# Editing an antibody Fv against a LigA domain protein

The target was the extradiol ring-cleavage dioxygenase LigAB LigA subunit domain-containing protein from Alteromonadaceae.

Target sequence: MNDLLVKFLIAMDKDEKLKQQYVSDPKGTAEAFGLSDEDVQICAKNDVAAIKNRCEAEGADNLEISHSK

Starting Fv, numbered sequentially along each chain: VH: QITLKESGPTLVKPTQTLTLTCTFSGFSLSTKGIALSWIRQPPGKALEWLASIQGSDKKYYNPSLKSRLTVTKDTSKNQVVLTMTNMDPVDTATYYCARIDSLRFDYWGQGTLVTVSS VL: DIQMTQSPSSLSTSVGDRVTITCRASQDGVYYVAWYQQKPGKAPKLLIYDNSYLQSGVASRFSGSGSGTDFTFTISSLQPEDVATYFCQQQYFGTVTFGQGTKLEIK

The predicted pose of the binder on its target:
């Protein structure tokens, strides 16, 4: 797994504390994790299509998408 | 071919400031997931991470050493520079430059031994 | 900061033996552990990343596993060239910590 955005989504799926931190401050949490400026904006905008495409490219289709229920 | 090479003084006196330069090639710091880090290792001891810098200029420092460390970059020269103030004999170590790719160090410089002694 | 505690600190065993080294995280928040081999006078070499993925060009006798706070590195059949010190590493919110190392020797 080389995509750091996908790694971030996987980490949130497994850590409720990280997920709650993200929900309260998406931009700050993504920046602190080390995402690129582009990927921080994907998270901050809740760009579901971009997130889904990135997850599919890494074979992580079954992950819960950031901000989605 | 990815390479990293550390350069700088090999001997400094106590209280002096150490400045080390990492010159790298074969990659861009602007690539997603890429950062460049400084790590040191006292002879016979564990690795200690010092600092990291991303292409975005986001910087991270070891909290126990933060007041003594500054990391900067010059993208036109493919260089990252570490400055460490108030050197002491306990800071004698091999200093490595290493590349982070997606939370792991995949390429390392050969390291440079810095001795702090009167 | 998250501390990574390796066990054992040193190990002496025979060619062909299975070697197991563990790292324990001091708290939750470690999701991606890497393992490195370091020979005397040399920089560390990445062997395993993301807990269990083999770095390109690394022999298949090396493996990793684990999640939560407990992570394991295994050499399935020790070879003479595997004499080295091994380290785990994690990164969380930009901060990097290494385990203290495990020195592996052959009897």
């Amino acid at each position: 797994m080389n995509d750091l955005l996908v790694k971030f989504l996987i980490a949130m799926d497994k850590d409720e504390k990280l997920k709650q931190q993200y929900v309260s401050d998406p931009k700050g949490t993504a920046e602190a994790f080390g995402l690129s400026d582009e990927d921080v904006q994907i998270c901050a905008k809740n760009d579901v299509a971009a997130i889904k495409n990135r997850c599919e490219a890494e074979g992580a289709d079954n992950l819960e998408i950031s901000h989605s229920k | 071919q990815i390479t990293l090479k550390e350069s700088g003084p090999t001997l400094v006196k106590p209280t002096q400031t150490l400045t080390l330069t990492c010159t790298f090639s074969g990659f861009s710091l602007s690539t997603k997931g890429i950062a460049l880090s400084w790590i040191r290792q006292p002879p016979g001891k564990a690795l200690e991470w010092l600092a990291s810098i991303q292409g975005s200029d986001k910087k991270y420092y070891n909290p126990s050493l933060k007041s003594r460390l500054t990391v900067t970059k010059d993208t036109s020269k493919n260089q990252v520079v570490l400055t460490m103030t108030n050197m002491d004999p306990v800071d004698t170590a091999t200093y490595y430059c290493a590349r982070i790719d997606s939370l792991r160090f995949d390429y390392w410089g050969q390291g440079t031994l810095v001795t702090v002694s009167s | 900061d998250i501390q990574m505690t390796q066990s054992p600190s040193s190990l002496s065993t025979s060619v062909g033996d299975r070697v197991t080294i563990t790292c324990r995280a001091s708290q939750d928040g470690v999701y991606y552990v890497a393992w490195y081999q370091q020979k005397p006078g040399k920089a560390p070499k990445l062997l395993i990343y993301d807990n269990s993925y083999l770095q390109s060009g690394v022999a298949s006798r090396f493996s990793g596993s684990g999640s939560g706070t407990d992570f394991t590195f295994t050499i399935s059949s020790l070879q003479p060239e595997d004499v080295a010190t091994y380290f785990c590493q994690q990164q969380y919110f930009g901060t990097v910590t290494f385990g203290q190392g495990t020195k592996l020797e052959i009897k």

All structures and binding effects here were predicted by computation, and none was measured.

1. The first trial combined VL Tyr32→Arg + VL Phe93→Leu. In the starting design, the initial reference, Tyr32 lay against target Lys7 and hydrogen-bonded to its backbone, while Phe93 rested on target Leu18, Gln21, Ala32 and Phe33. For the binder carrying these edits, predicted association was strongly disfavored relative to the reference. The variant could not be placed reliably, so its contacts were unknown. Arginine may have been repelled by Lys7, and leucine may have covered the largely nonpolar patch less well.

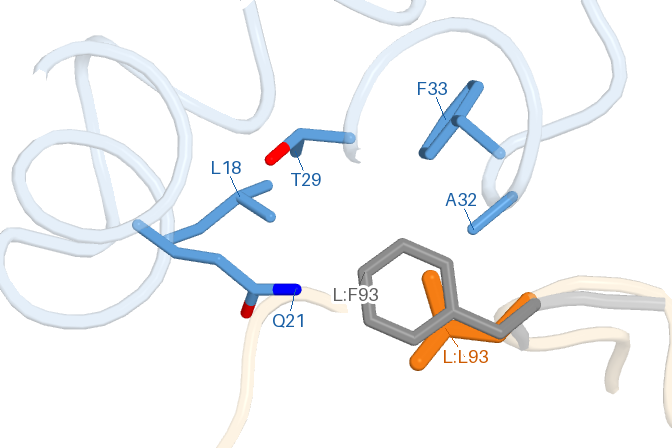
VL Phe93→Leu laid onto the reference pose near target Leu18, Gln21, Ala32 and Phe33, with the old side chain gray, the new one orange and target residues blue. Throughout, dashed lines are the polar contacts of just the one model drawn; the text goes by what most predictions agree on, which may be fewer bonds.

2. Next came VL Tyr32→Arg + VL Tyr49→His, replacing the ring against target Lys7 and a framework tyrosine that grazed target Met1. With these edits, the binder was expected to bind far less avidly than the reference. No dependable pose emerged. The arginine shared with trial 1 became the natural suspect, although it was never tested alone.

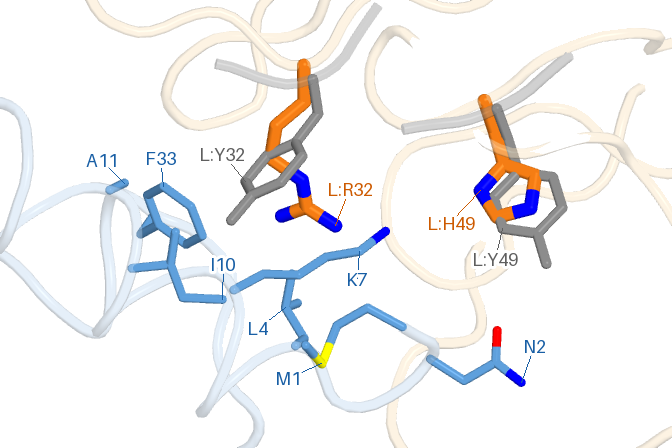
VL Tyr32→Arg + VL Tyr49→His laid onto the reference pose near target Met1, Lys7 and Ile10.

3. VL Tyr31→Leu + VL Tyr32→Ala changed neighboring CDR-L1 residues. Tyr31 had touched target Ala11 and hydrogen-bonded to target Asp15, while Tyr32 covered target Lys7. The pair hurt predicted binding badly, and the start remained the reference. There was no trustworthy structure to inspect, but removing both rings probably took away a broad surface against the target helix, and leucine could not replace the hydroxyl's hydrogen bond.

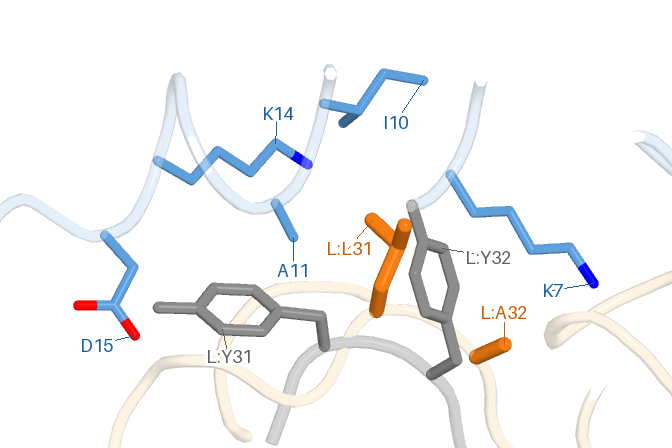
VL Tyr31→Leu + VL Tyr32→Ala with target Lys7, Ala11 and Asp15.

4. This trial paired VH Lys58→Arg + VL Phe93→Met. Lys58 had no lasting target contact, and Phe93 sat on the patch around target Leu18 and Phe33. Following these edits, the binder was predicted to bind more strongly, and it became the reference. Arg58 formed salt bridges with target Glu31 and Asp37 and a hydrogen bond to the backbone of target Leu35. Met93 settled against target Thr29 and Ala32, and VL Gly94 gained a backbone hydrogen bond with that alanine. Arginine's broad, positive end plausibly suited the acidic site, though either edit could have supplied the gain.

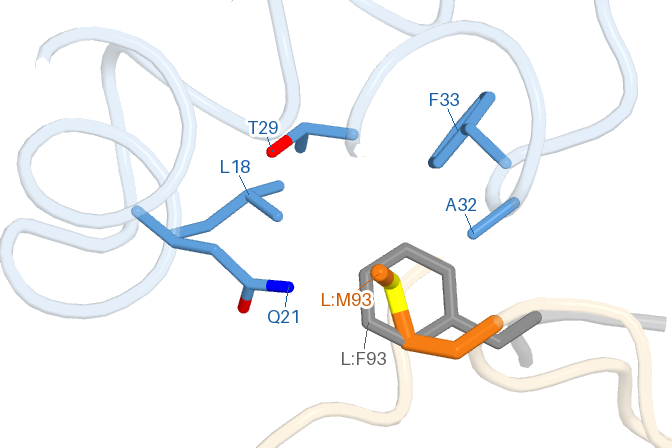
VL Phe93→Met with target Leu18, Thr29, Ala32 and Phe33.

5. The edits were VH Arg58→Asn + VH Arg104→Thr. Arg58 had bridged target Glu31 and Asp37, and Arg104 had hydrogen-bonded to target Asn2 near the like charge of target Lys7. The predicted effect on the binder's hold: looser than the reference. Asn58 kept a hydrogen bond to Glu31 but could form no salt bridges, and Thr104 made no stable contact. Those losses apparently outweighed any relief from repulsion near Lys7.

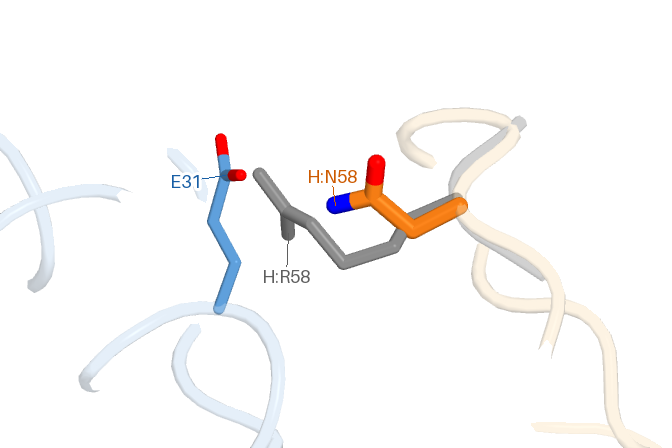
VH Arg58→Asn beside target Glu31, with the reference laid onto the new pose.

6. VH Leu103→Ile + VL Met93→Glu altered two nonpolar residues. Leu103 had leaned on target Leu4 and Phe33, and Met93 on target Thr29 and Ala32. The variant was modelled as less able to bind than the reference. Ile103 retained only Leu4, and Glu93 merely brushed target Gln21 and Ala32, although VL Gln91 gained a hydrogen bond to the Phe33 backbone. A charge probably suited this patch poorly, and isoleucine's different branching may also have cost packing.

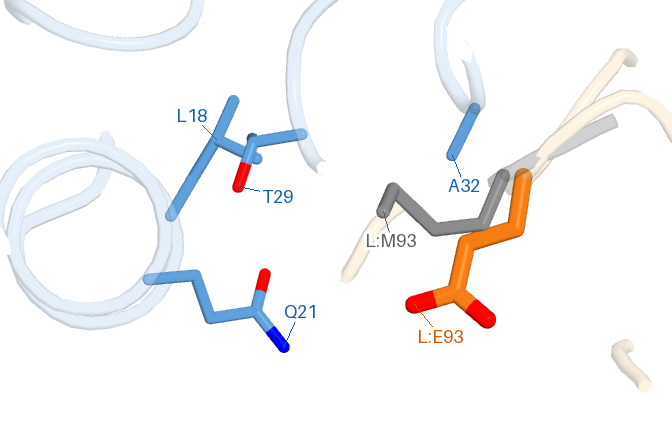
VL Met93→Glu with target Leu18, Gln21, Thr29 and Ala32.

7. The next pair was VH Lys32→Arg + VL Tyr32→Phe. The lysine had formed salt bridges with target Glu38 and Asp39, and the tyrosine had hydrogen-bonded to the backbone of target Lys7. For this binder, computed association was favored over the reference, and both edits were carried forward. VH Arg32 kept the salt bridges and lay against target Arg54 despite their like charges. VL Phe32 gave up the hydrogen bond but touched target Ile10 as well as Lys7. The ring therefore seemed to matter more than its hydroxyl, though neither edit's contribution was isolated.

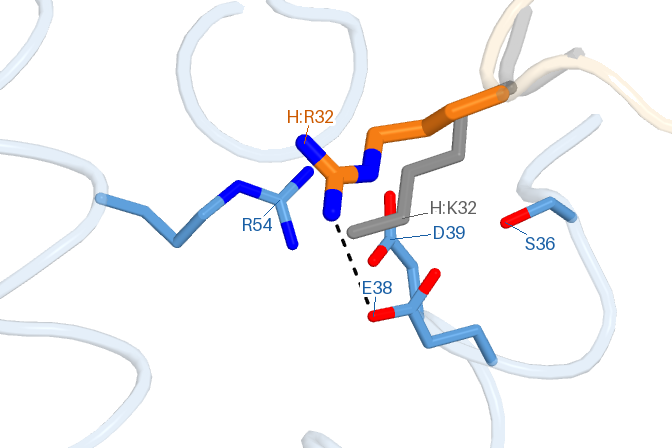
VH Lys32→Arg with target Glu38, Asp39 and Arg54.

8. VL Val30→Tyr + VL Gly94→Ala enlarged two residues. Val30 had no regular partner, and Gly94 bonded to target Ala32 backbone to backbone. With these edits, the binder was expected to bind about as before, so the reference stayed. Ala94 preserved the backbone bond. Tyr30 reached target Ile10, Ala11 and Lys14, but VL Tyr31 lost its packing on the latter two, suggesting that one ring largely took over the other's job.

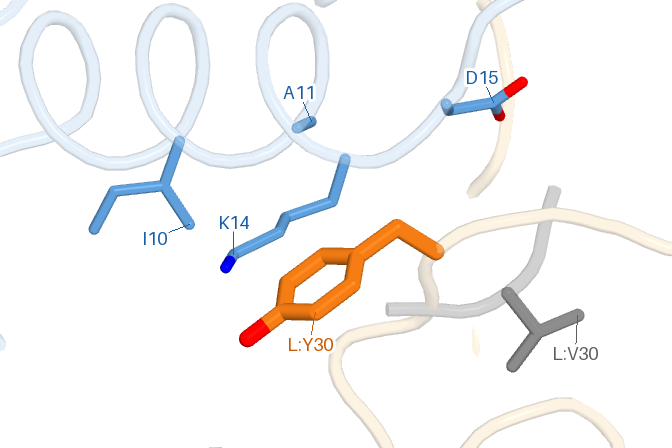
VL Val30→Tyr near target Ile10, Ala11 and Lys14, with the reference laid onto the new pose.

9. VH Arg32→Lys + VH Arg104→Gly replaced the arginine paired with target Glu38 and Asp39 and the one bonded to target Asn2. These edits severely hurt predicted binding relative to the reference. The pose shifted, neither new residue held a contact, and VH Arg58 picked up a salt bridge with target Asp25. Since lysine had served at VH 32 earlier, glycine was the likelier cause, perhaps by both removing a contact and making CDR-H3 more flexible.

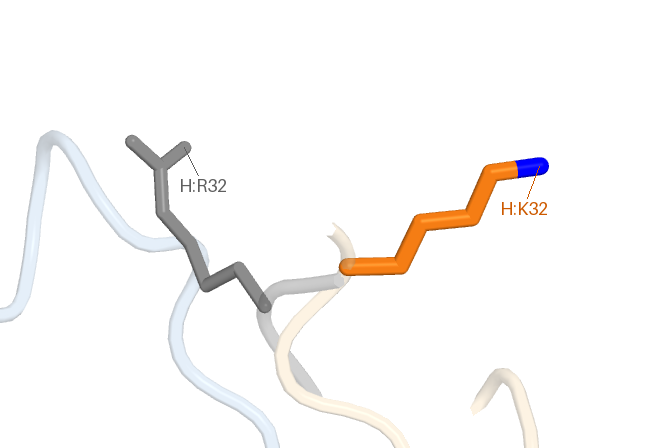
VH Arg32→Lys, with the reference laid onto the new pose and no target residue near enough to draw.

10. This trial made VH Arg32→Ser + VH Tyr60→His. Arg32 had engaged target Glu38, Asp39 and Arg54, while Tyr60 touched target Ala32 and hydrogen-bonded to the backbone of target Glu31. Following the edits, predicted binding was about as strong as before, and the reference was kept. Ser32 hydrogen-bonded to Asp39, and His60 only skimmed the surface. Less repulsion from Arg54 may have offset the losses, as may new contacts from VH Gln54 to target Gly34 and from VH Arg104 to target Met1.

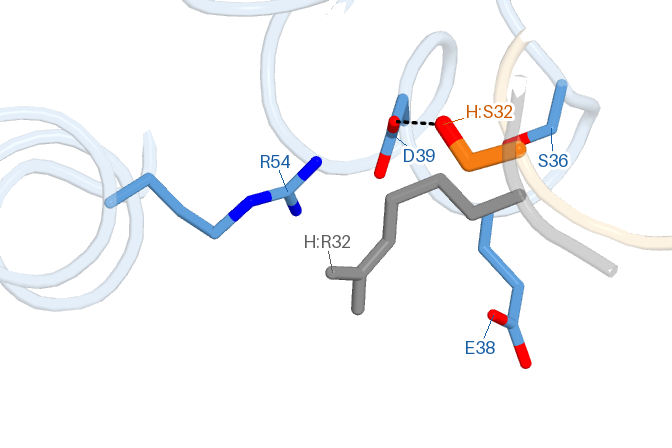
VH Arg32→Ser with target Glu38, Asp39 and Arg54.

11. The edits were VH Arg32→Lys + VL Phe32→His. The arginine had paired with target Glu38 and Asp39, and the phenylalanine had covered target Lys7 and Ile10. The computed effect on the binder's hold: looser than the reference. In a shifted pose, VH Lys32 kept the Asp39 salt bridge but not the one to Glu38, and VL His32 touched target Lys7 and Phe33. The smaller, more polar ring may have been a poorer partner for Ile10, although the lysine could have contributed.

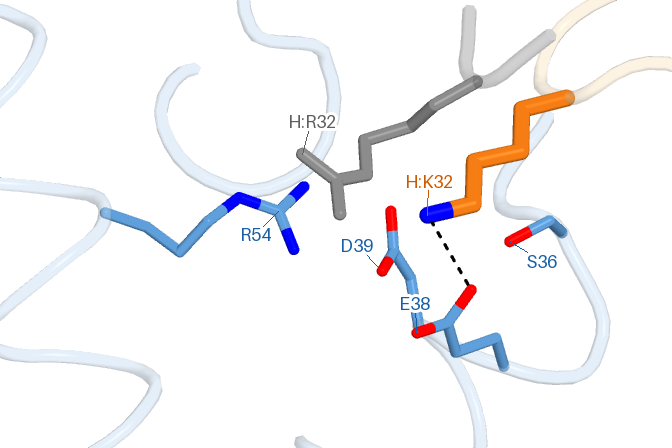
VH Arg32→Lys with target Ser36, Glu38, Asp39 and Arg54.

12. VH Ala35→Met + VH Asp101→Phe changed two residues without any persistent target contact. The variant was predicted to be better able to bind, and it became the reference. Met35 reached target Gly34, and Phe101 lay against target Asn2. Nearby, VH Ser102 added a hydrogen bond to target Lys7, and VH Arg104 bonded to the backbone of target Met1. The larger side chains probably filled unused space, though their separate shares were unknown.

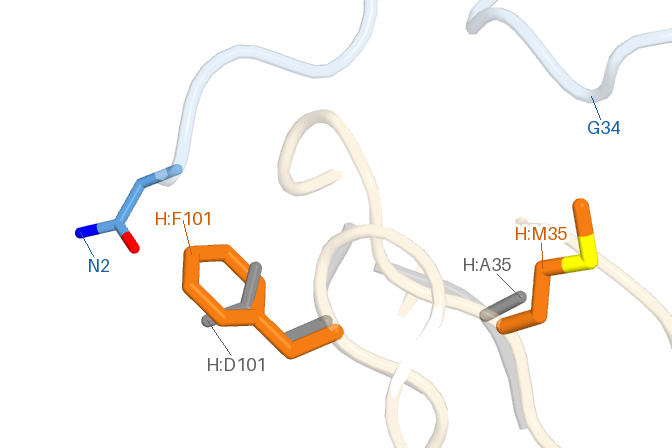
VH Ala35→Met + VH Asp101→Phe with target Asn2 and Gly34.

13. Next came VH Ser56→Gly + VH Ser102→Lys. Ser56 had rested on target Asp37, and Ser102 had hydrogen-bonded to target Asn2 and Lys7. For the binder carrying this pair, predicted association was heavily disfavored relative to the reference. Gly56 scarcely reached Asp37. Lys102 kept most of serine's contacts but lost the side-chain bond to Lys7, while VH Phe101 slipped off Asn2 and VH Arg104 lost its bond to target Met1. These modest changes did not fully explain so large a drop, and the extra positive charge near Lys7 may have added to it.

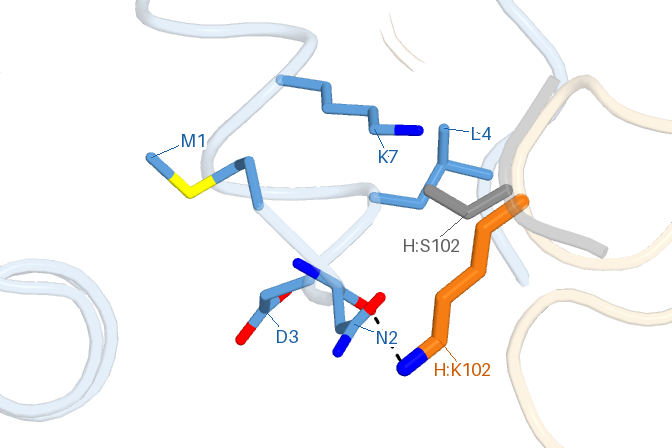
VH Ser102→Lys with target Met1, Asn2 and Lys7.

14. This trial combined VH Leu103→Glu + VL Asp50→Met. Leu103 had nestled against target Leu4 and Lys7, while Asp50 formed a salt bridge with that lysine and a hydrogen bond to the backbone of target Met1. With these edits, the binder was expected to bind much less avidly than the reference. Its position on the target was too uncertain to show contacts. Putting a charge against Leu4 and removing the counter-charge for Lys7 were both plausible costs.

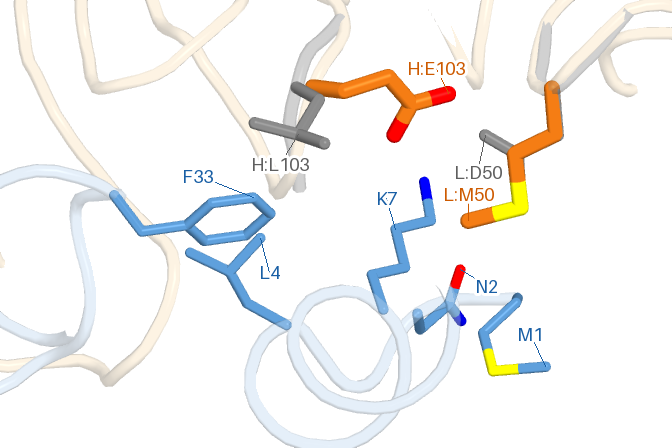
VH Leu103→Glu + VL Asp50→Met laid onto the reference pose near target Met1, Leu4 and Lys7.

15. VH Gln54→Asn + VL Gly94→Ala changed residues that had hydrogen-bonded to the target backbone, at Gly34 and Ala32 respectively. The pair left predicted binding essentially unchanged, and the reference stood. Ala94 again kept its bond. The shorter Asn54 only grazed target Gly34 to Ser36, but VH Ser56 gained a hydrogen bond to the backbone of target Asp37 and VH Tyr60 met Gly34, which may have compensated.

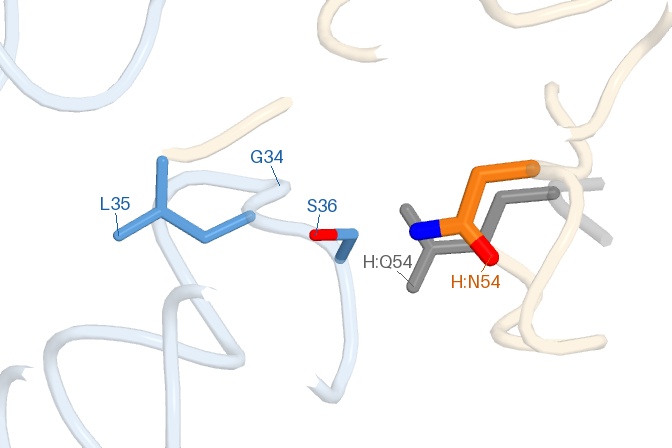
VH Gln54→Asn with target Gly34, Leu35 and Ser36.

The best design overall came from trial 12 and was predicted to bind far better than the start. It carried VH Lys32→Arg + Ala35→Met + Lys58→Arg + Asp101→Phe and VL Tyr32→Phe + Phe93→Met.

Final sequence: VH: QITLKESGPTLVKPTQTLTLTCTFSGFSLSTRGIMLSWIRQPPGKALEWLASIQGSDRKYYNPSLKSRLTVTKDTSKNQVVLTMTNMDPVDTATYYCARIFSLRFDYWGQGTLVTVSS VL: DIQMTQSPSSLSTSVGDRVTITCRASQDGVYFVAWYQQKPGKAPKLLIYDNSYLQSGVASRFSGSGSGTDFTFTISSLQPEDVATYFCQQQYMGTVTFGQGTKLEIK

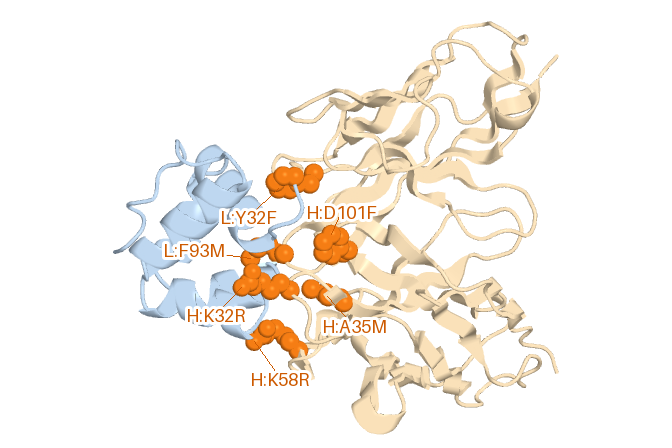
The final complex, with the target pale blue, the binder pale orange and side chains that differ from the start as orange spheres.

Because edits came in pairs, preferences at single positions remained inferences. Around target Leu4, Lys7 and Ile10, the predictions favored phenylalanine or tyrosine at VL 32, leucine at VH 103 and an acidic partner for the lysine at VL 50, with VL Tyr31 extending the contact to target Asp15. At the target's N-terminus, they favored a ring at VH 101, a small polar residue at VH 102 and arginine at VH 104. Further along, they favored arginine at VH 58 for target Glu31 and Asp37, methionine at VH 35 against target Gly34, and methionine at VL 93 on the patch of target Leu18, Ala32 and Phe33.

VH 32, 54 and 60 and VL 30 and 94 tolerated some substitutions. The predictions argued against new positive charge at VL 32 or VH 102, negative charge at VH 103 or VL 93, stripping the rings from CDR-L1, and trading VH Arg58 or Arg104 for short, neutral residues.